Engineer: Burying a greasy side chain can help binding, while burying a charge without a partner costs energy. How should an antibody handle a surface that mixes both? Our target is a domain of yeast Bud emergence protein 1.

Target: GPLGSLYAIVLYDFKAEKADELTTYVGENLFICAHHNCEWFIAKPIGRLGGPGLVPVGFVSIIDIATGYATGNDVIEDIKSVNLPTVQEWKSNIARYKASNISLGSVE

Starting antibody Fv: VH: QVQLVQSGAEVKKPGASVKVSCKASGYNSRIASVQWVRQAPGQGLEWMGEITYLYGLTEYTENFKDRVTMTRDTSTSTVYMELSSLRSEDTAVYYCARLRFTMEGHLYLDVWGQGTLVTVSS VL: DIQMTQSPSSLSASVGDRVTITCGASENIDDDLNWYQQKPGKAPKLLIYGADNLEDGVPSRFSGSGSGTDFTLTISSLQPEDFATYYCQNDYGGIFTFGQGTKVEIK

Analyst: We can compare each design with the parent, meaning the best design so far, numbering sequentially along each chain. All structures and binding effects here are computed estimates, untested by experiment.

Engineer: Take VH Y108F, removing a hydroxyl in CDR-H3. What does the tyrosine touch, and is the replacement favourable?

Analyst: The starting antibody has no reliable modelled pose, so its contacts are unknown. The prediction is unfavourable. The new pose is also uncertain, leaving no structural explanation.

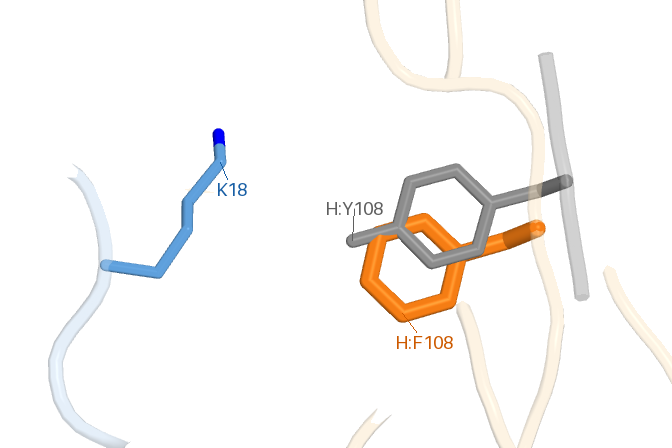
VH Y108F near target K18, with the old side chain gray, the new one orange and target residues blue. Only one of the repeated predictions is pictured each time, with dashes for its possible hydrogen bonds; the text goes by what most predictions agree on, which may be fewer bonds.

Engineer: Would VH Y55S, trading a CDR-H2 ring for a small polar group, mature affinity?

Analyst: No, it is predicted to erode affinity. Neither pose is dependable enough to say why.

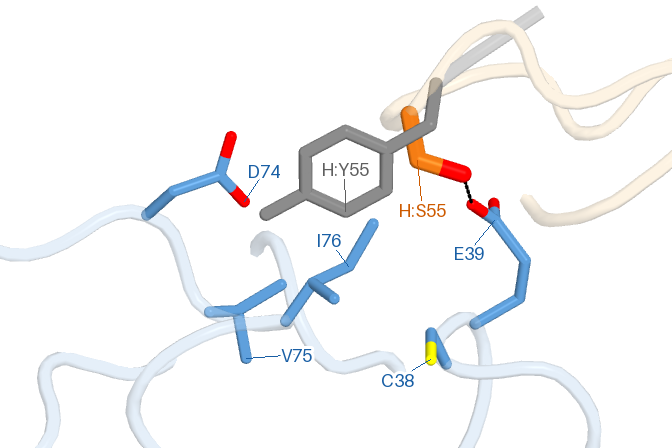
VH Y55S with target C38, E39 and D74 to I76.

Engineer: How would you characterise VH S33F in CDR-H1 together with Y53F in CDR-H2?

Analyst: Impaired binding, by prediction. Both make the loops more hydrophobic, but the pose stays unresolved and neither can be blamed individually.

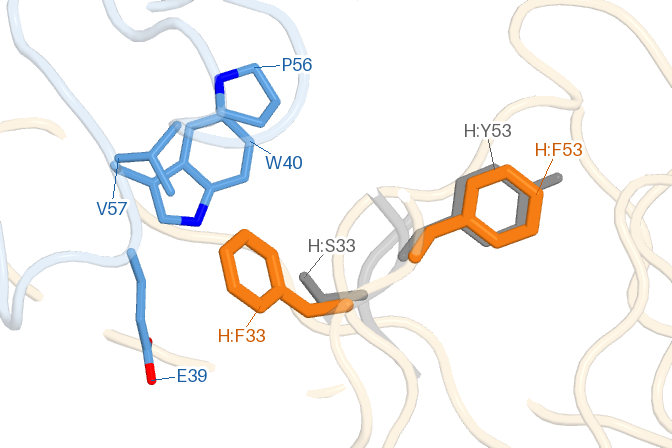
VH S33F and Y53F with target E39, W40, P56 and V57, the old binder laid onto the new pose.

Engineer: What is the expected effect of VH T52V with Y55F?

Analyst: Negative. Each removes a CDR-H2 hydroxyl, though without a trustworthy pose we cannot point to a lost hydrogen bond.

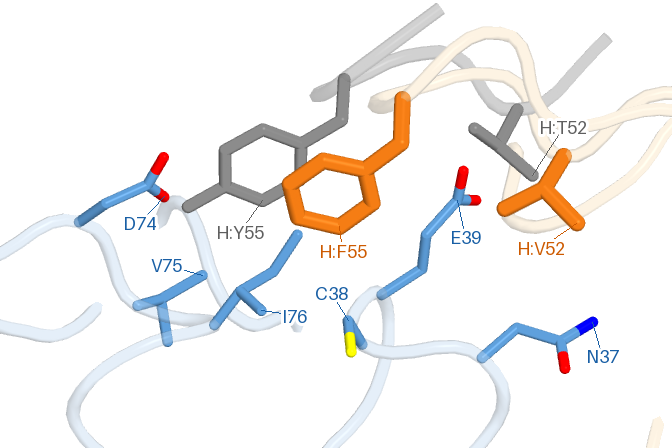
VH T52V and Y55F with target N37 to E39 and D74 to I76.

Engineer: What's the verdict on VH N28F, Y53N and D110Q, one in each heavy-chain loop?

Analyst: Indifferent: no real change in predicted binding, and still no settled pose. Their effects could be small or could cancel. We keep the parent.

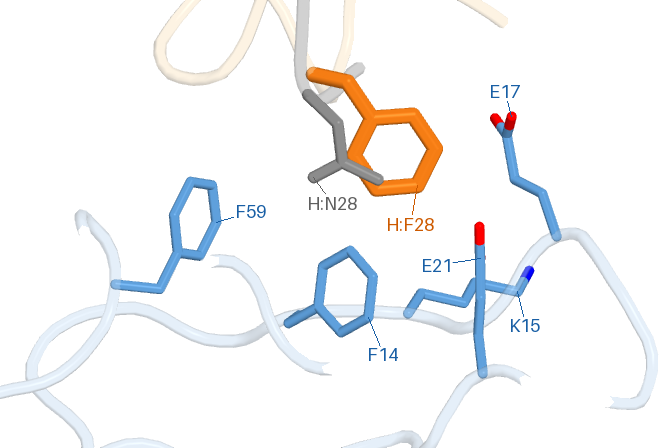
VH N28F with target F14, K15, E17, E21 and F59.

Engineer: Is VH R30K in CDR-H1, paired with Y55D, favourable?

Analyst: Unfavourable in the model. One keeps a positive charge and the other adds a negative one, but their surroundings are too uncertain to interpret.

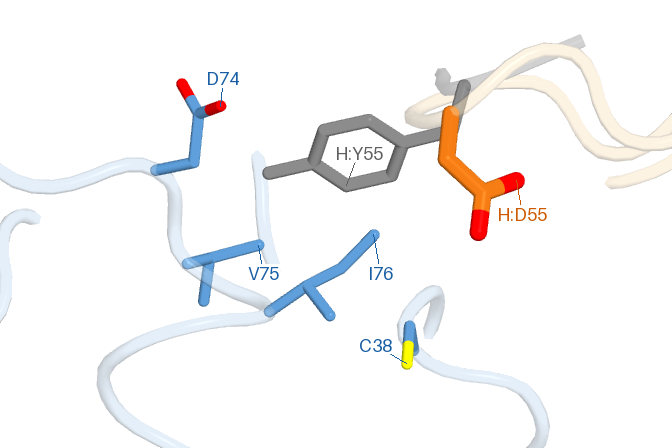
VH Y55D with target C38 and D74 to I76.

Engineer: Would VH T52H, Y55V and Y108T together count as affinity maturation?

Analyst: No, computed affinity falls. Two tyrosines shrink and a threonine grows, with no credible pose to explain the loss. The starting antibody remains the parent.

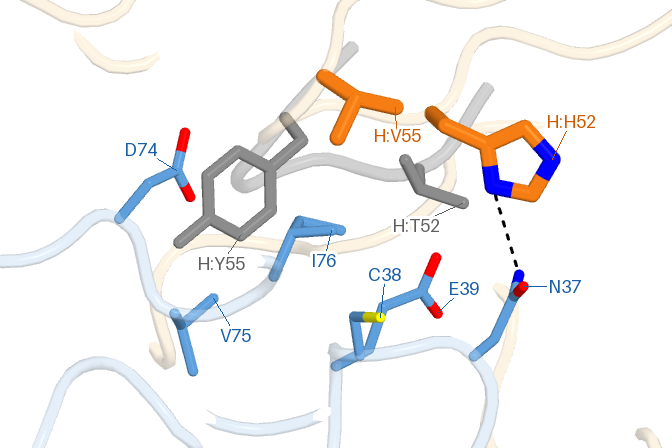
VH T52H and Y55V with target N37 to E39 and D74 to I76.

Engineer: Characterise VH F101L in CDR-H3, where the phenylalanine's contacts are likewise unknown.

Analyst: Improved predicted binding, and now there is a confident pose. VH L101 rests against target H36, L54 and V87. A smaller, branched side chain probably fits this largely hydrophobic patch better than a rigid ring. This becomes the parent.

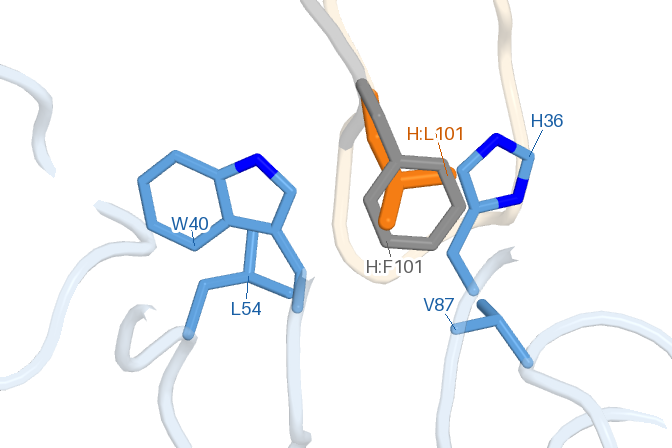
VH F101L with target H36, W40, L54 and V87.

Engineer: Now combine VH Y55S and M103L. The tyrosine lies against target V75 and I76. The methionine, in CDR-H3, touches target D20, I42, P52, G53, L54 and W90, and its backbone hydrogen-bonds to D20. The effect?

Analyst: Negative, as modelled. VH S55 makes a backbone hydrogen bond to target E39 but gives up the tyrosine's packing. VH L103 keeps the D20 bond yet loses target P52, L54 and W90. Although VH N28 now meets target F59, reduced packing at either replaced position could explain the decline.

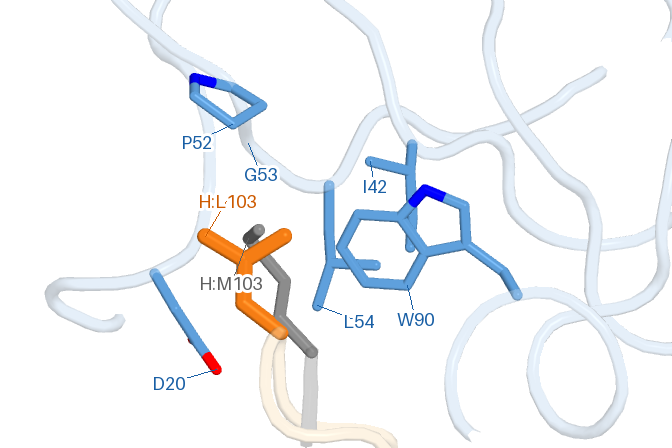
VH M103L with target D20, I42, P52, G53, L54 and W90.

Engineer: What's the verdict on VH I31A with L54H? The isoleucine, in CDR-H1, only grazes target E39. The leucine, in CDR-H2, contacts target V57 and bonds to E39 through its backbone.

Analyst: Favourable: much stronger predicted binding. VH A31 nestles against target W40 and P56, while VH H54 preserves the leucine's contacts. Hydrogen bonds appear from VH N28 to target E17 and from VH T52 to target E39.

There are costs: VH A32 leaves target W40, VH E50 loses its bond to target N37, VH L101 leaves target V87, and VH R98 nears the like-charged target K18. The smaller alanine may let the loops seat better, but the two replacements share the credit. Both carry forward.

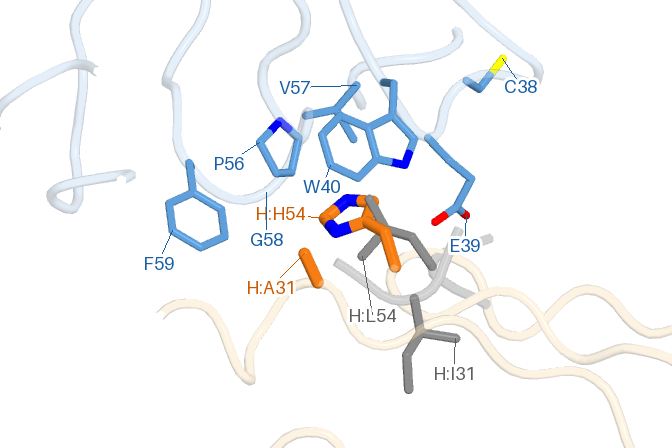
VH I31A and L54H with target C38 to W40 and P56 to F59.

Engineer: Consider VH A32G, Y55S and G105T. The alanine has no persistent contact, and the CDR-H3 glycine just brushes target V87 and Q88. The tyrosine now packs against target C38, D74 and I76, hydrogen-bonding to the I76 backbone and, through its own backbone, to E39. Favourable or unfavourable?

Analyst: Strongly favourable, by prediction. VH S55 bonds to the target C38 backbone and to E39, using both side chain and backbone for the latter. VH T105 packs against target V87 and bonds to Q88, plausibly suiting that helix because threonine offers both a methyl and a hydroxyl. VH G32 only skims target E39 and W40. Elsewhere, VH R100 gains packing on target K18, while VH R30 leaves target Y12 and F59.

Y55S fared worse both alone and with M103L, so either its value depends on context or its companions supply this gain. All three enter the parent.

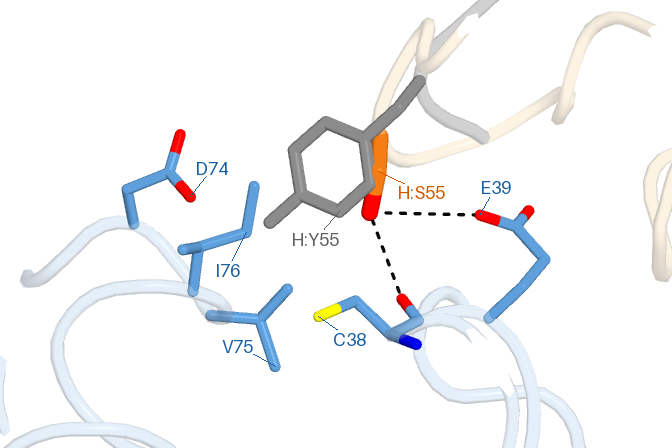
VH Y55S with target C38, E39 and D74 to I76.

Engineer: Would VH H54F with M103L mature affinity? The histidine touches target V57 and G58, with a backbone bond to E39. The methionine contacts target D20, I42, P52 and L54, keeping its backbone bond to D20.

Analyst: No, predicted affinity erodes. VH F54 adds target V75 and VH T105 adds packing on target Q88, but VH L103 loses target P52. VH R100 also loses its salt bridge to target E17 and its packing on K18. Both designs containing M103L lose P52, suggesting that methionine's reach matters, though neither isolates it.

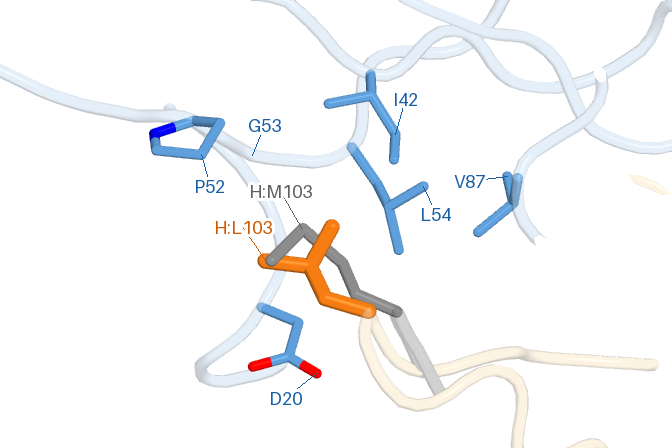
VH M103L with target D20, I42, P52, G53, L54 and V87.

Engineer: Characterise VH G32E with S55W. The glycine lightly touches target E39 and W40, and the serine bonds to target C38 and E39.

Analyst: Severely impaired binding, in the model. VH E32 sits near target E17, acid against acid. VH W55 packs broadly on target C38 and D74 to I76 but loses the side-chain bond to E39. VH R30 regains its earlier contacts and VH Y53 bonds to the target G58 backbone. However, VH A31 leaves target W40, VH R100 leaves target K18, and VH T105 loses its bond to target Q88. Repulsion, added bulk or both may unseat the loops.

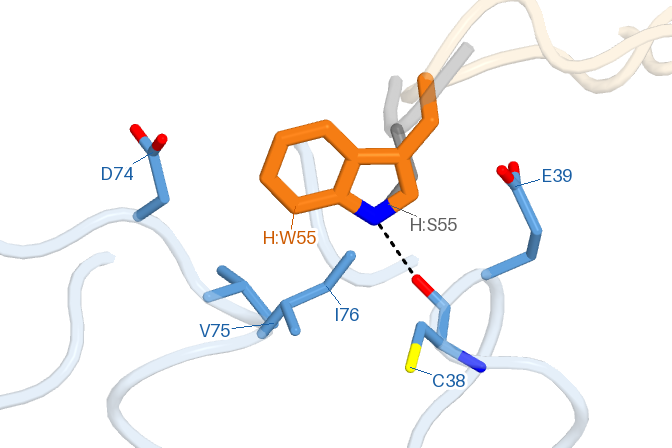
VH S55W with target C38, E39 and D74 to I76.

Engineer: VH R98, at the base of CDR-H3, forms a salt bridge with target E17 and sits near the positive target K18. What does R98K do?

Analyst: Negative, and the predicted loss is large. VH K98 holds no lasting target contact. VH S55 also loses its side-chain bond to target E39, and VH R100 leaves target W40, despite new contacts from VH N28, E104 and T105. Charge alone seems insufficient: arginine's longer reach and broad guanidinium group probably secure the bridge.

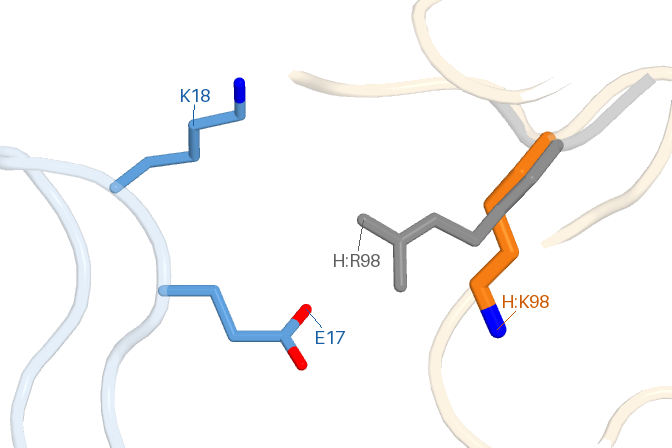
VH R98K with target E17 and K18.

Engineer: VH L57 in CDR-H2 leans on target I76. What's the verdict on L57A?

Analyst: Unfavourable: weaker computed binding. Alanine makes no steady contact. The backbone bonds from VH Y53 and H54 to target E39 disappear, as does the bond from VH S55 to target C38. VH E50 approaches the like-charged target E39, while VH T105 gains some packing on target Q88. The leucine likely braces the loop so that its hydrogen bonds line up.

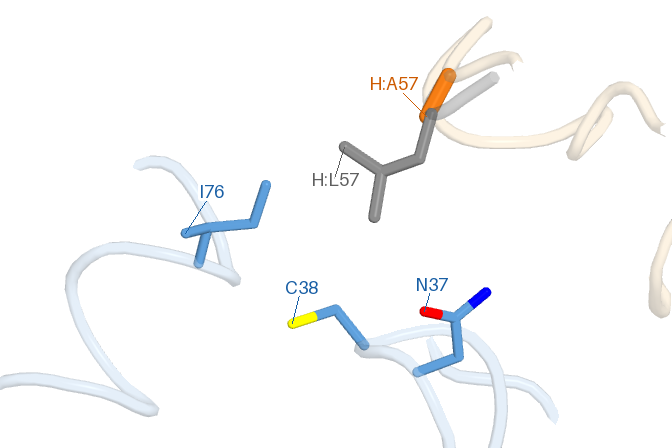
VH L57A with target N37, C38 and I76.

Engineer: Which design comes out best overall?

Analyst: The one carrying VH I31A, A32G, L54H, Y55S, F101L and G105T, with VL unchanged. It has a confident modelled interface and far better predicted binding than the start.

Final sequences: VH: QVQLVQSGAEVKKPGASVKVSCKASGYNSRAGSVQWVRQAPGQGLEWMGEITYHSGLTEYTENFKDRVTMTRDTSTSTVYMELSSLRSEDTAVYYCARLRLTMETHLYLDVWGQGTLVTVSS VL: DIQMTQSPSSLSASVGDRVTITCGASENIDDDLNWYQQKPGKAPKLLIYGADNLEDGVPSRFSGSGSGTDFTLTISSLQPEDFATYYCQNDYGGIFTFGQGTKVEIK

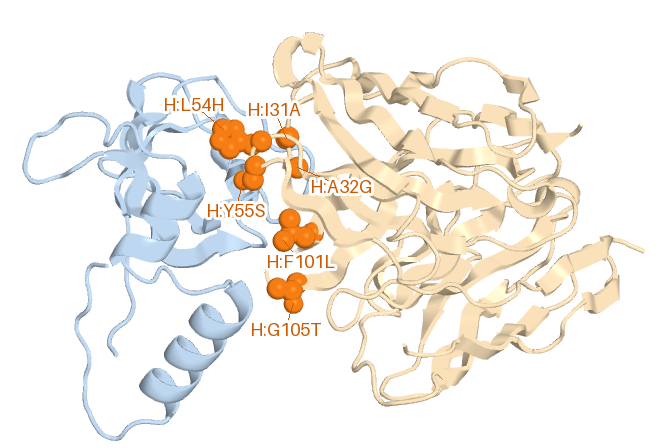
The whole final complex, with the target pale blue, the binder pale orange and side chains that differ from the start as orange spheres.

Engineer: So what does this target want from a binder?

Analyst: The predictions favour fitted hydrophobic side chains surrounded by well-placed polar ones. Leucine at VH 101 covers target H36, W40 and L54, and methionine at VH 103 reaches target I42 and P52. Small residues at VH 31 and 32 accompany packing of A31 on target W40, P56 and F59. VH 52 to 55 surround target E39 with backbone and hydroxyl hydrogen bonds, apparently supported by leucine at VH 57. Threonine at VH 105 meets target V87 and Q88.

Charges pair up too: VH R98 with target E17, VH R100 with target E17 and E21, VH D110 and VL E55 with target K18, and VH E104 with target K91.

The clearest predicted changes to avoid are lysine at VH 98, alanine at VH 57 and a return to phenylalanine at VH 101. Evidence from combined replacements also cautions against leucine at VH 103, and against an acid at VH 32 alongside a bulky ring at VH 55.